The nanobody covered a mostly helical surface of its target, a TetR/AcrR family transcriptional regulator from Actinomycetes. Glutamates crowded this surface, interspersed with arginines and hydrophobic side chains. All structures and binding outcomes here were computed, not measured.

Target sequence: MGVMMGGRRGDTREQIRRVALELFAEQGYEKTSLREIAERLGVTKAALYYHFKTKEDIIASLFEEVGERMDELVTWAKSQPMTREHRIEVLERYAEMMRGPAGDLMRFMSQNQQEVRDLKPGEDARARFRSLARVLADDRDPVVDQLRARLSIMSLHMSVFLTNDMDISDDQRHEAALEIAMELIDGSRSRAPGRRPAN

Starting nanobody: QVQLVESGGALVQPGGSLRLSCAASGRTSGIFSMRWYRQAPGKEREWVAYISWAVPLSLYEDSVKGRFTISRDDARNTVYLQMNSLKPEDTAVYYCAAKASRDYTLKRYWGQGTQVTVSS

This is the structural model for those sequences.
Amino acid sequence: MGVMMGGRRGDTREQIRRVALELFAEQGYEKTSLREIAERLGVTKAALYYHFKTKEDIIASLFEEVGERMDELVTWAKSQPMTREHRIEVLERYAEMMRGPAGDLMRFMSQNQQEVRDLKPGEDARARFRSLARVLADDRDPVVDQLRARLSIMSLHMSVFLTNDMDISDDQRHEAALEIAMELIDGSRSRAPGRRPAN
Amino acid sequence: QVQLVESGGALVQPGGSLRLSCAASGRTSGIFSMRWYRQAPGKEREWVAYISWAVPLSLYEDSVKGRFTISRDDARNTVYLQMNSLKPEDTAVYYCAAKASRDYTLKRYWGQGTQVTVSS
């Protein structure tokens, strides 16, 4: 009965999650039902139930997928020496991740702040952020460099929260956030030409 | 997949100039950034220059700053490396690399390299 919306983005579960996020953004998380998600996707409610039993299950699936991608990124980042080039590549990969499901999740959290208090973002998410930041600068580095690493990463995923009242496109936000992240992580900003020692 | 073809490598005298090209083909719509690397005989491959497709940012390894310029031509999906004031230590095989998005994950693609020799 339903219509499968196939494509290079993968299976029916990904399509359900994408459509759910669109509806949550349009009318709010609490006002959206699984039936409405099924109707928008062109499938029966039974077909949707095969994949997800509740709206909470859909969001939990996003948290799990984002967590797995973060674990992969952290593992890869630790597997190589932290050179200037590698540090830039870590930020590029994280920035690209924010264009996909992780960014969709951040947008959902920004638009449903009260409802998110009752969801489980979890210590796991905070632990993963700390793990990625410590790859870029660890306890042995100066505090300013540790802070640069944290702010670089935060600029890439917190930009949705910080710009929700601005009239800008997703591309504008992504590009601005990446430019800021790169400036912070590259030490050239803290060593600007002509800087005088404090007297 | 992204295919990269470098060209422009040659023998030049010290103090000379050379322009390398790296033409990208295939699935180029997801290119995020491109880089030049070089590898001298018996040495590890080293990064030389970087250019972003996402932001107006170019970066250079310290020993080439002021002498090398990376640029891009979006219409041709091509990146250039203008190399001026060449020195014998710039002798290497120069490789182009692209970082391109696939399923929101960046993959690295390499060209085959082009030989630059700086010698009298």

Numbering runs sequentially along each chain, not by an antibody scheme. Each design made one change to the parent, the best design up to that point.

## Asparagine at 108

The first design had asparagine in place of Arg108, a CDR3 residue that formed salt bridges with the target's Glu85 and Glu89. It was predicted to be a far poorer binder than the parent. No reliable binding arrangement emerged, probably because a short, neutral amide could not replace arginine's reach and charge.

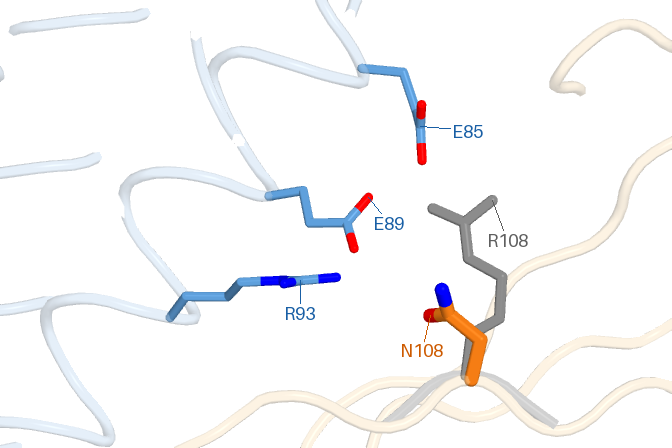
Asparagine (orange) in place of Arg108 (gray), overlaid on the parent's pose, with target Glu85, Glu89 and Arg93 (blue). Only one of the repeated predictions is pictured each time, with dashes for its possible hydrogen bonds; the discussion ignores those that don't recur across predictions.

## Glutamate at 106

Glutamate went in place of Leu106, which lay in CDR3 against the target's Glu92 and Glu96. The change made predicted binding much worse. The nanobody could not be placed with confidence, and an acid between acidic neighbours would plausibly be repelled.

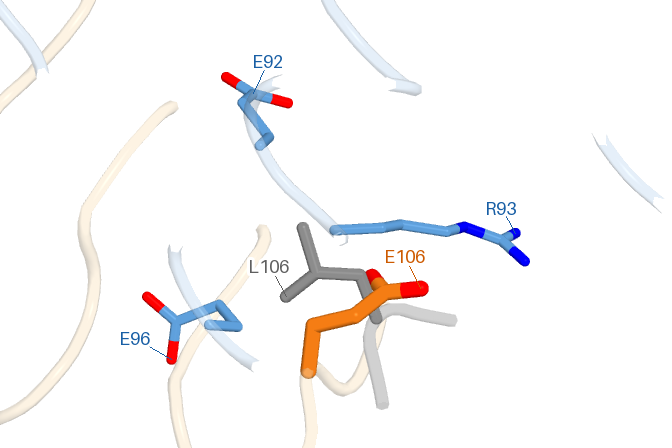
Glutamate in place of Leu106, with target Glu92, Arg93 and Glu96.

## Tyrosine at 106

Next came tyrosine in place of Leu106, beside the same target glutamates. For this variant, the modelled interface bound worse. Its placement was also uncertain, though the penalty was smaller. Tyrosine added no charge, but its ring may have fitted less well than leucine.

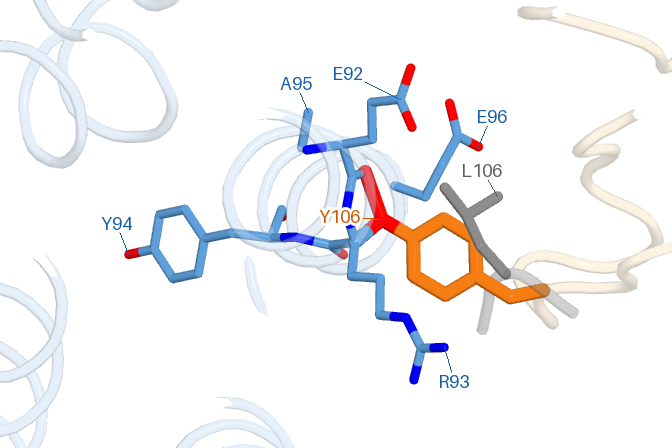
Tyrosine in place of Leu106, with target Glu92 through Glu96.

## Glutamate at 56

In CDR2, glutamate went in place of Pro56, which only grazed the target's Glu179. With it in place, predicted binding fell sharply. The complex was poorly defined, and repulsion from that target glutamate was a possible cause.

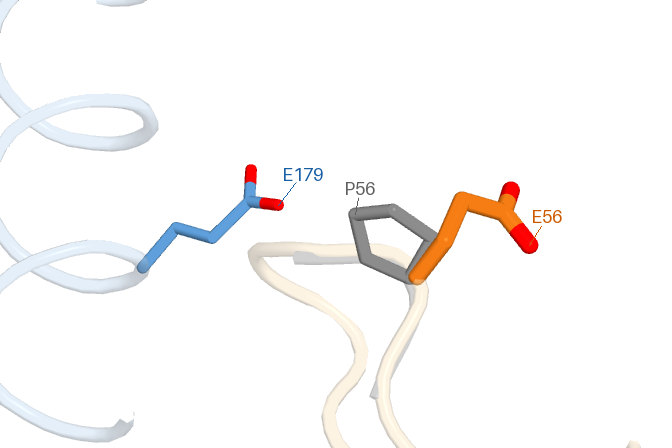
Glutamate in place of Pro56, overlaid on the parent's pose, with target Glu179.

## Tryptophan at 55

This design had tryptophan in place of Val55, a CDR2 residue resting against the target's Glu175, Leu178 and Glu179. It was computed to be a much weaker binder than the parent. No dependable complex resulted, suggesting that the indole ring was too bulky for the site.

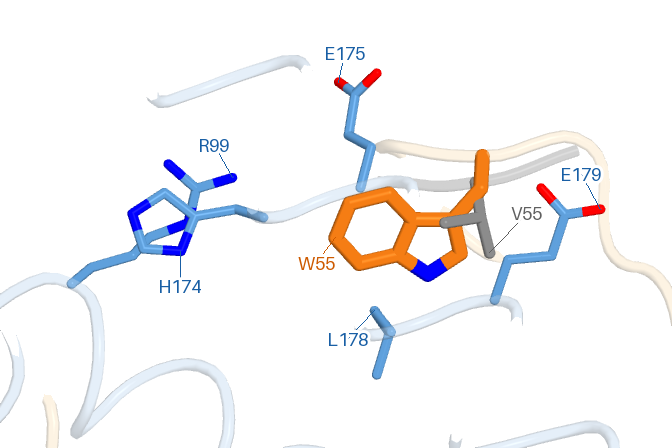
Tryptophan in place of Val55, overlaid on the parent's pose, with target Glu175, Leu178 and Glu179.

## Threonine at 101

Threonine went in place of Ser101 in CDR3, which sat against the target's Glu96 and hydrogen-bonded to it. This made the nanobody bind far worse in the prediction. Its position on the target became uncertain. Threonine kept a hydroxyl, so its extra methyl may have crowded the contact or misdirected the bond.

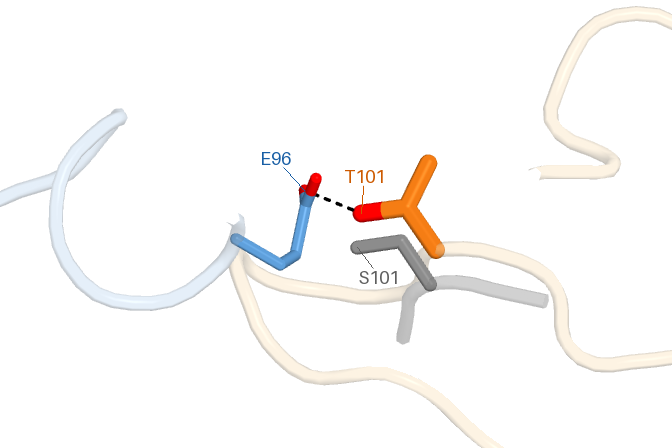
Threonine in place of Ser101, with target Glu96.

## Isoleucine at 54

Isoleucine went in place of Ala54, a CDR2 residue that scarcely reached the target's Glu175 and Leu178. For this variant, the interface was predicted to bind far better, and it became the parent. Ile54 settled against both residues, while the binder's Leu59 gained contact with target Arg84. The larger side chain probably filled space that alanine had left open, covering the target's leucine and the nonpolar stem of its glutamate.

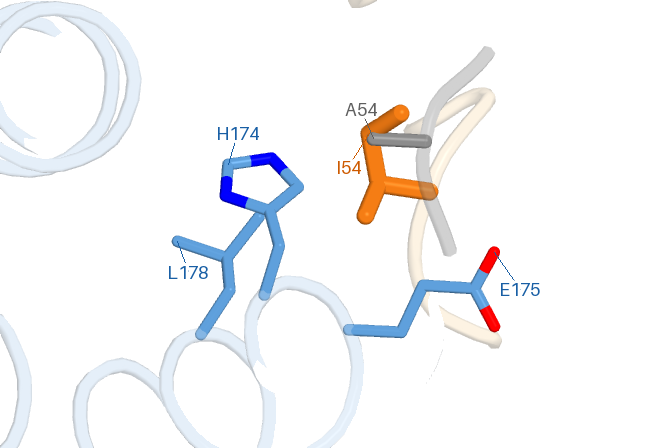
Isoleucine in place of Ala54, with target His174, Glu175 and Leu178.

## Threonine at 58

The next design had threonine in place of Ser58, a CDR2 residue without a lasting target contact. Predicted binding stayed about level, and the parent was kept. Threonine found no steady partner either, which likely explained the indifference.

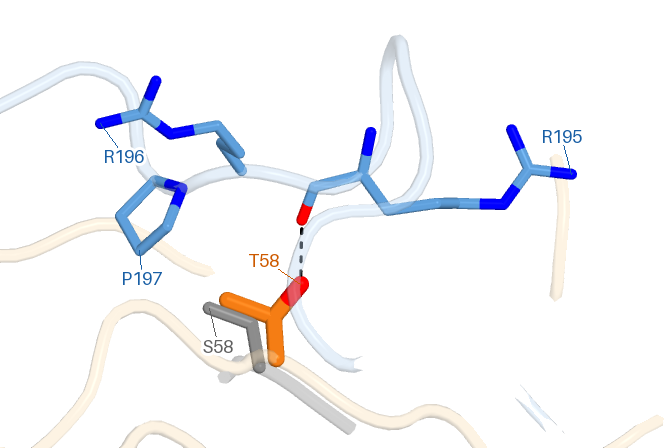
Threonine in place of Ser58, with target Arg195, Arg196 and Pro197.

## Glutamine at 104

Glutamine went in place of Tyr104, which reached from CDR3 across the target's Arg99, Gly100 and Pro101. The design was expected to be a far poorer binder than the parent. Glutamine merely brushed that patch, and the binder's Asp103 and Thr105 lost their hydrogen bonds to target Arg69. The flat ring had probably both covered the target and steadied its own loop.

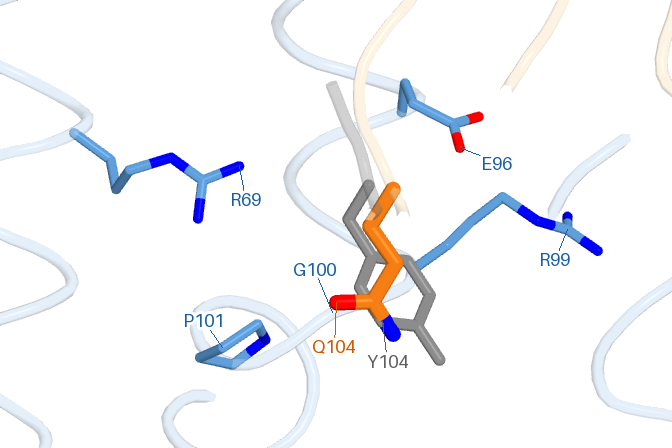
Glutamine in place of Tyr104, with target Arg69, Glu96, Arg99, Gly100 and Pro101.

## Phenylalanine at 50

Phenylalanine went in place of Tyr50, a CDR2 residue that leaned on the target's Ile88 and Glu92 and hydrogen-bonded to the latter. The change made computed binding much worse. The ring still met both residues, but the hydrogen bond was gone. Elsewhere, binder Arg35 pressed against target Glu85, and binder Leu59 lost contact with target Arg84. Since only a hydroxyl was removed, its bond appeared to matter greatly.

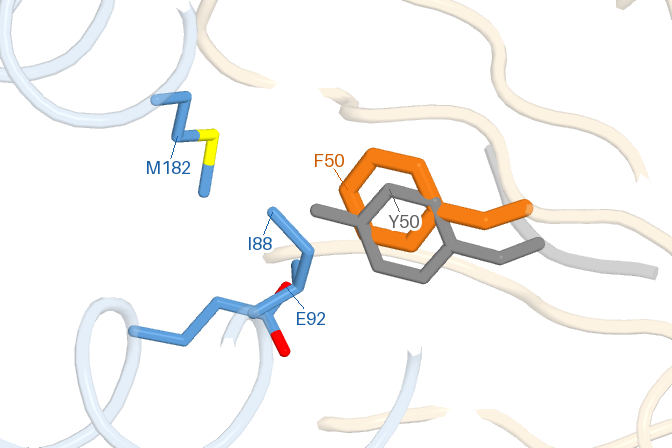
Phenylalanine in place of Tyr50, with target Ile88, Glu92 and Met182.

## Isoleucine at 50

Another design put isoleucine in place of Tyr50, over the target's Ile88 and Glu92. For this variant, the modelled interface bound far worse. Isoleucine hardly reached either residue, presumably missing both the ring's span and its hydroxyl. A new salt bridge from binder Arg35 to target Glu89 did not compensate.

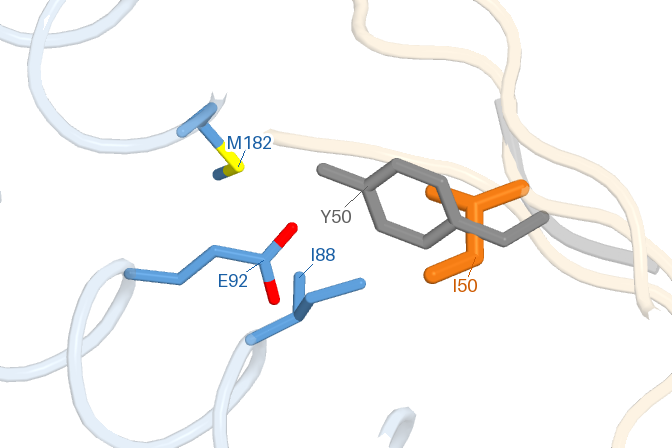
Isoleucine in place of Tyr50, with target Ile88, Glu92 and Met182.

## Tyrosine at 108

Tyrosine went in place of Arg108, which in this parent formed a salt bridge with the target's Glu89. With tyrosine there, predicted binding fell steeply. As with asparagine, no trustworthy arrangement emerged, suggesting that bulk was no substitute for positive charge.

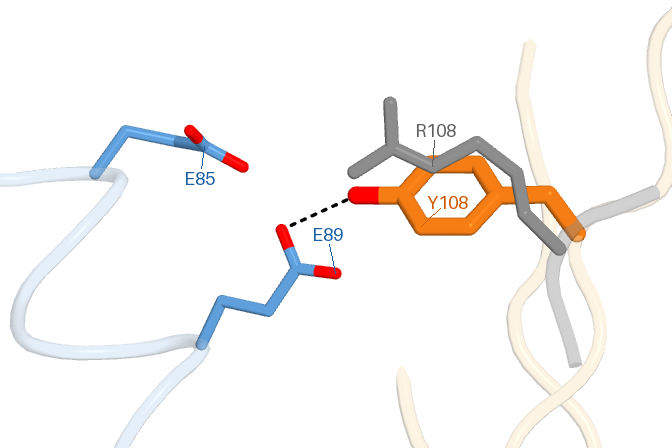
Tyrosine in place of Arg108, with target Glu85 and Glu89.

## Isoleucine at 55

Isoleucine went in place of Val55, which now touched the target's Leu178 and Glu179. The design was predicted to be a better binder and became the parent. Ile55 kept those contacts and also reached target Glu175 and Met182. One extra carbon apparently extended the fit while preserving valine's branched shape, which tryptophan had not done.

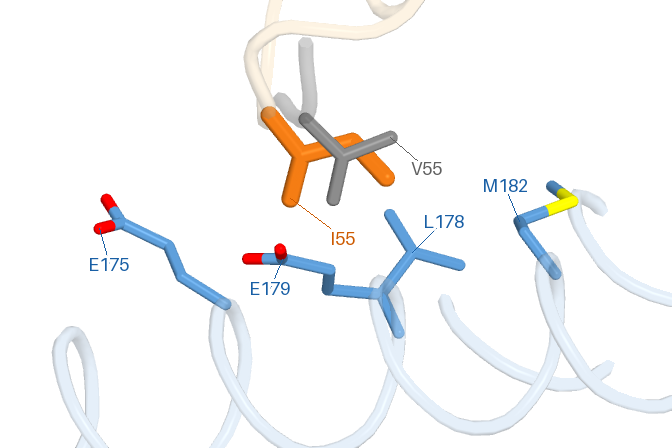
Isoleucine in place of Val55, with target Glu175, Leu178, Glu179 and Met182.

## Asparagine at 50

This design had asparagine in place of Tyr50, still the partner of the target's Ile88 and Glu92. That made expected binding far worse. The complex could not be modelled reliably. Asparagine can donate hydrogen bonds, but it was probably too short to stand in for tyrosine.

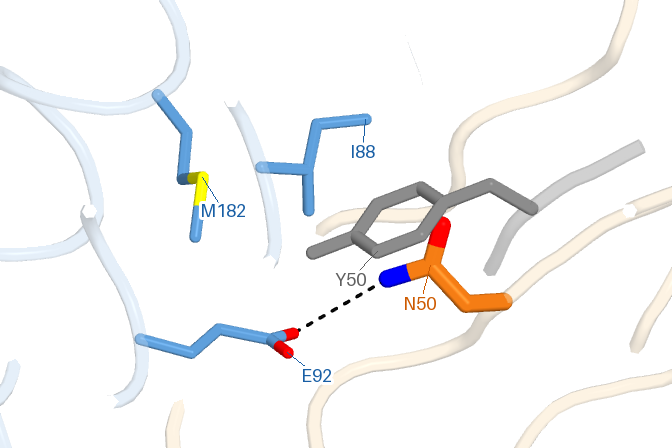
Asparagine in place of Tyr50, with target Ile88, Glu92 and Met182.

## Valine at 56

Valine went in place of Pro56, which skimmed the target's Glu179. For this variant, the computed interface bound about as well, and proline stayed. Valine made no persistent target contact. Proline's ring thus seemed dispensable, pointing to charge as the earlier problem with glutamate.

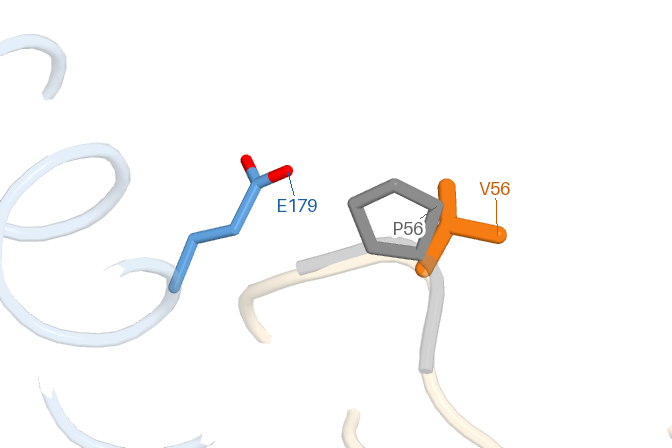
Valine in place of Pro56, with target Glu179.

## Tyrosine at 32

In CDR1, tyrosine went in place of Phe32, which nestled against the target's Glu92, Glu96 and Leu178. Predicted binding held roughly level, leaving the parent unchanged. Tyrosine kept those contacts and also touched and hydrogen-bonded to target His174. The new bond may only have repaid the cost of stripping water from the hydroxyl.

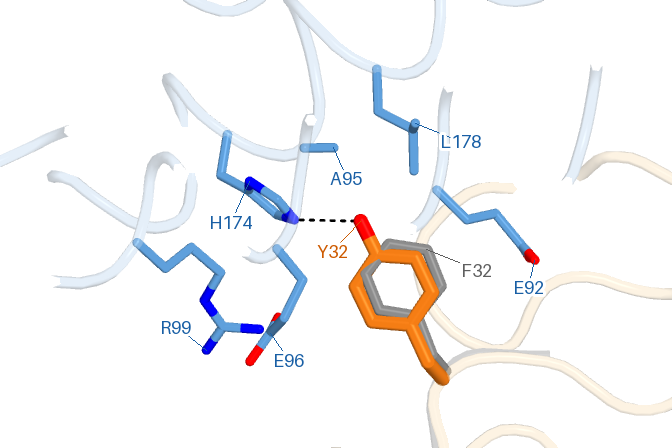
Tyrosine in place of Phe32, with target Glu92, Glu96, His174 and Leu178.

## Alanine at 58

Alanine went in place of Ser58, which still had no steady partner on the target. The design was predicted to be on par with the parent and was not carried forward. Alanine likewise made no lasting contact, consistent with a position that contributed little.

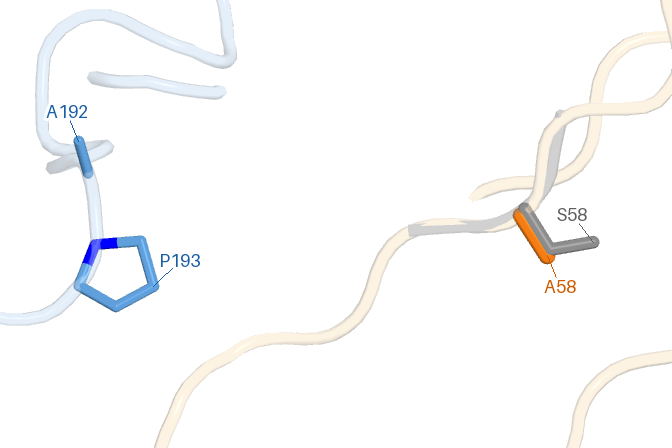
Alanine in place of Ser58, with target Ala192 and Pro193.

## Leucine at 99

Leucine went in place of Lys99, a CDR3 residue salt-bridged to the target's Glu89. The change made predicted binding better and was kept. Leucine lay against target Glu89 and Glu92. The binder's Phe32 gained contact with target His174, and its Leu106 gained a backbone hydrogen bond with target Arg93, while its Tyr37 sat less closely against target Glu85. Nonpolar contact and these nearby adjustments seemingly outweighed the lost salt bridge.

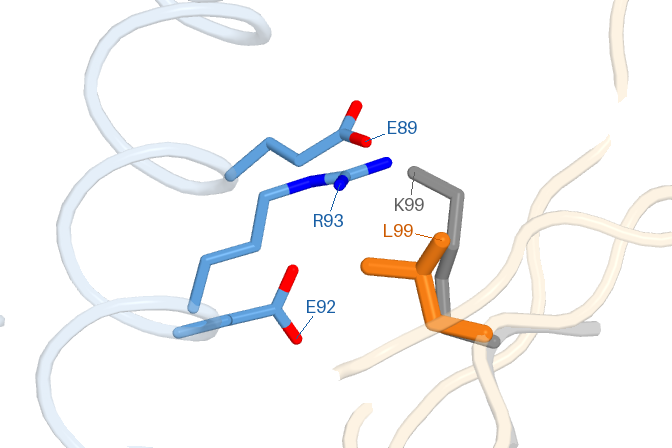
Leucine in place of Lys99, with target Glu89, Glu92 and Arg93.

## The resulting nanobody

The best design carried isoleucine in place of both Ala54 and Val55, and leucine in place of Lys99. It was predicted to bind far better than the start, with a confidently modelled interface.

Final nanobody: QVQLVESGGALVQPGGSLRLSCAASGRTSGIFSMRWYRQAPGKEREWVAYISWIIPLSLYEDSVKGRFTISRDDARNTVYLQMNSLKPEDTAVYYCAALASRDYTLKRYWGQGTQVTVSS

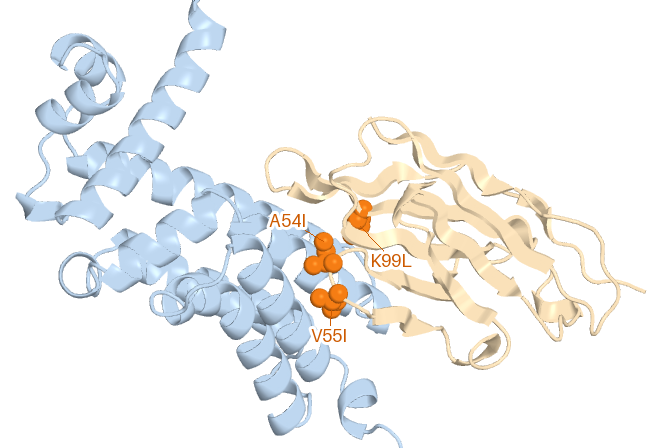
The whole final complex, with the target pale blue, the binder pale orange and the changed side chains as orange spheres.

Against this target, the predictions favored medium-sized aliphatic side chains at several binder positions: isoleucine at 54 and 55 around target Leu178, and leucine at 99 and 106 beside target Glu92. They also favored keeping the binder's Tyr50 and Ser101 as hydrogen-bond donors to glutamates, its Arg108 for salt bridging, and its Tyr104 over target Arg99 through Pro101. The binder's Ser33, Arg35 and Tyr37 bonded to target glutamates too, but were never varied.

Binder position 32 accepted phenylalanine or tyrosine, and 56 and 58 tolerated the small, neutral replacements tried. The predictions disfavored glutamate at 56 or 106, aromatic bulk at 55 or 106, branching at 101, and loss of the hydroxyl at 50, the ring at 104 or the positive charge at 108.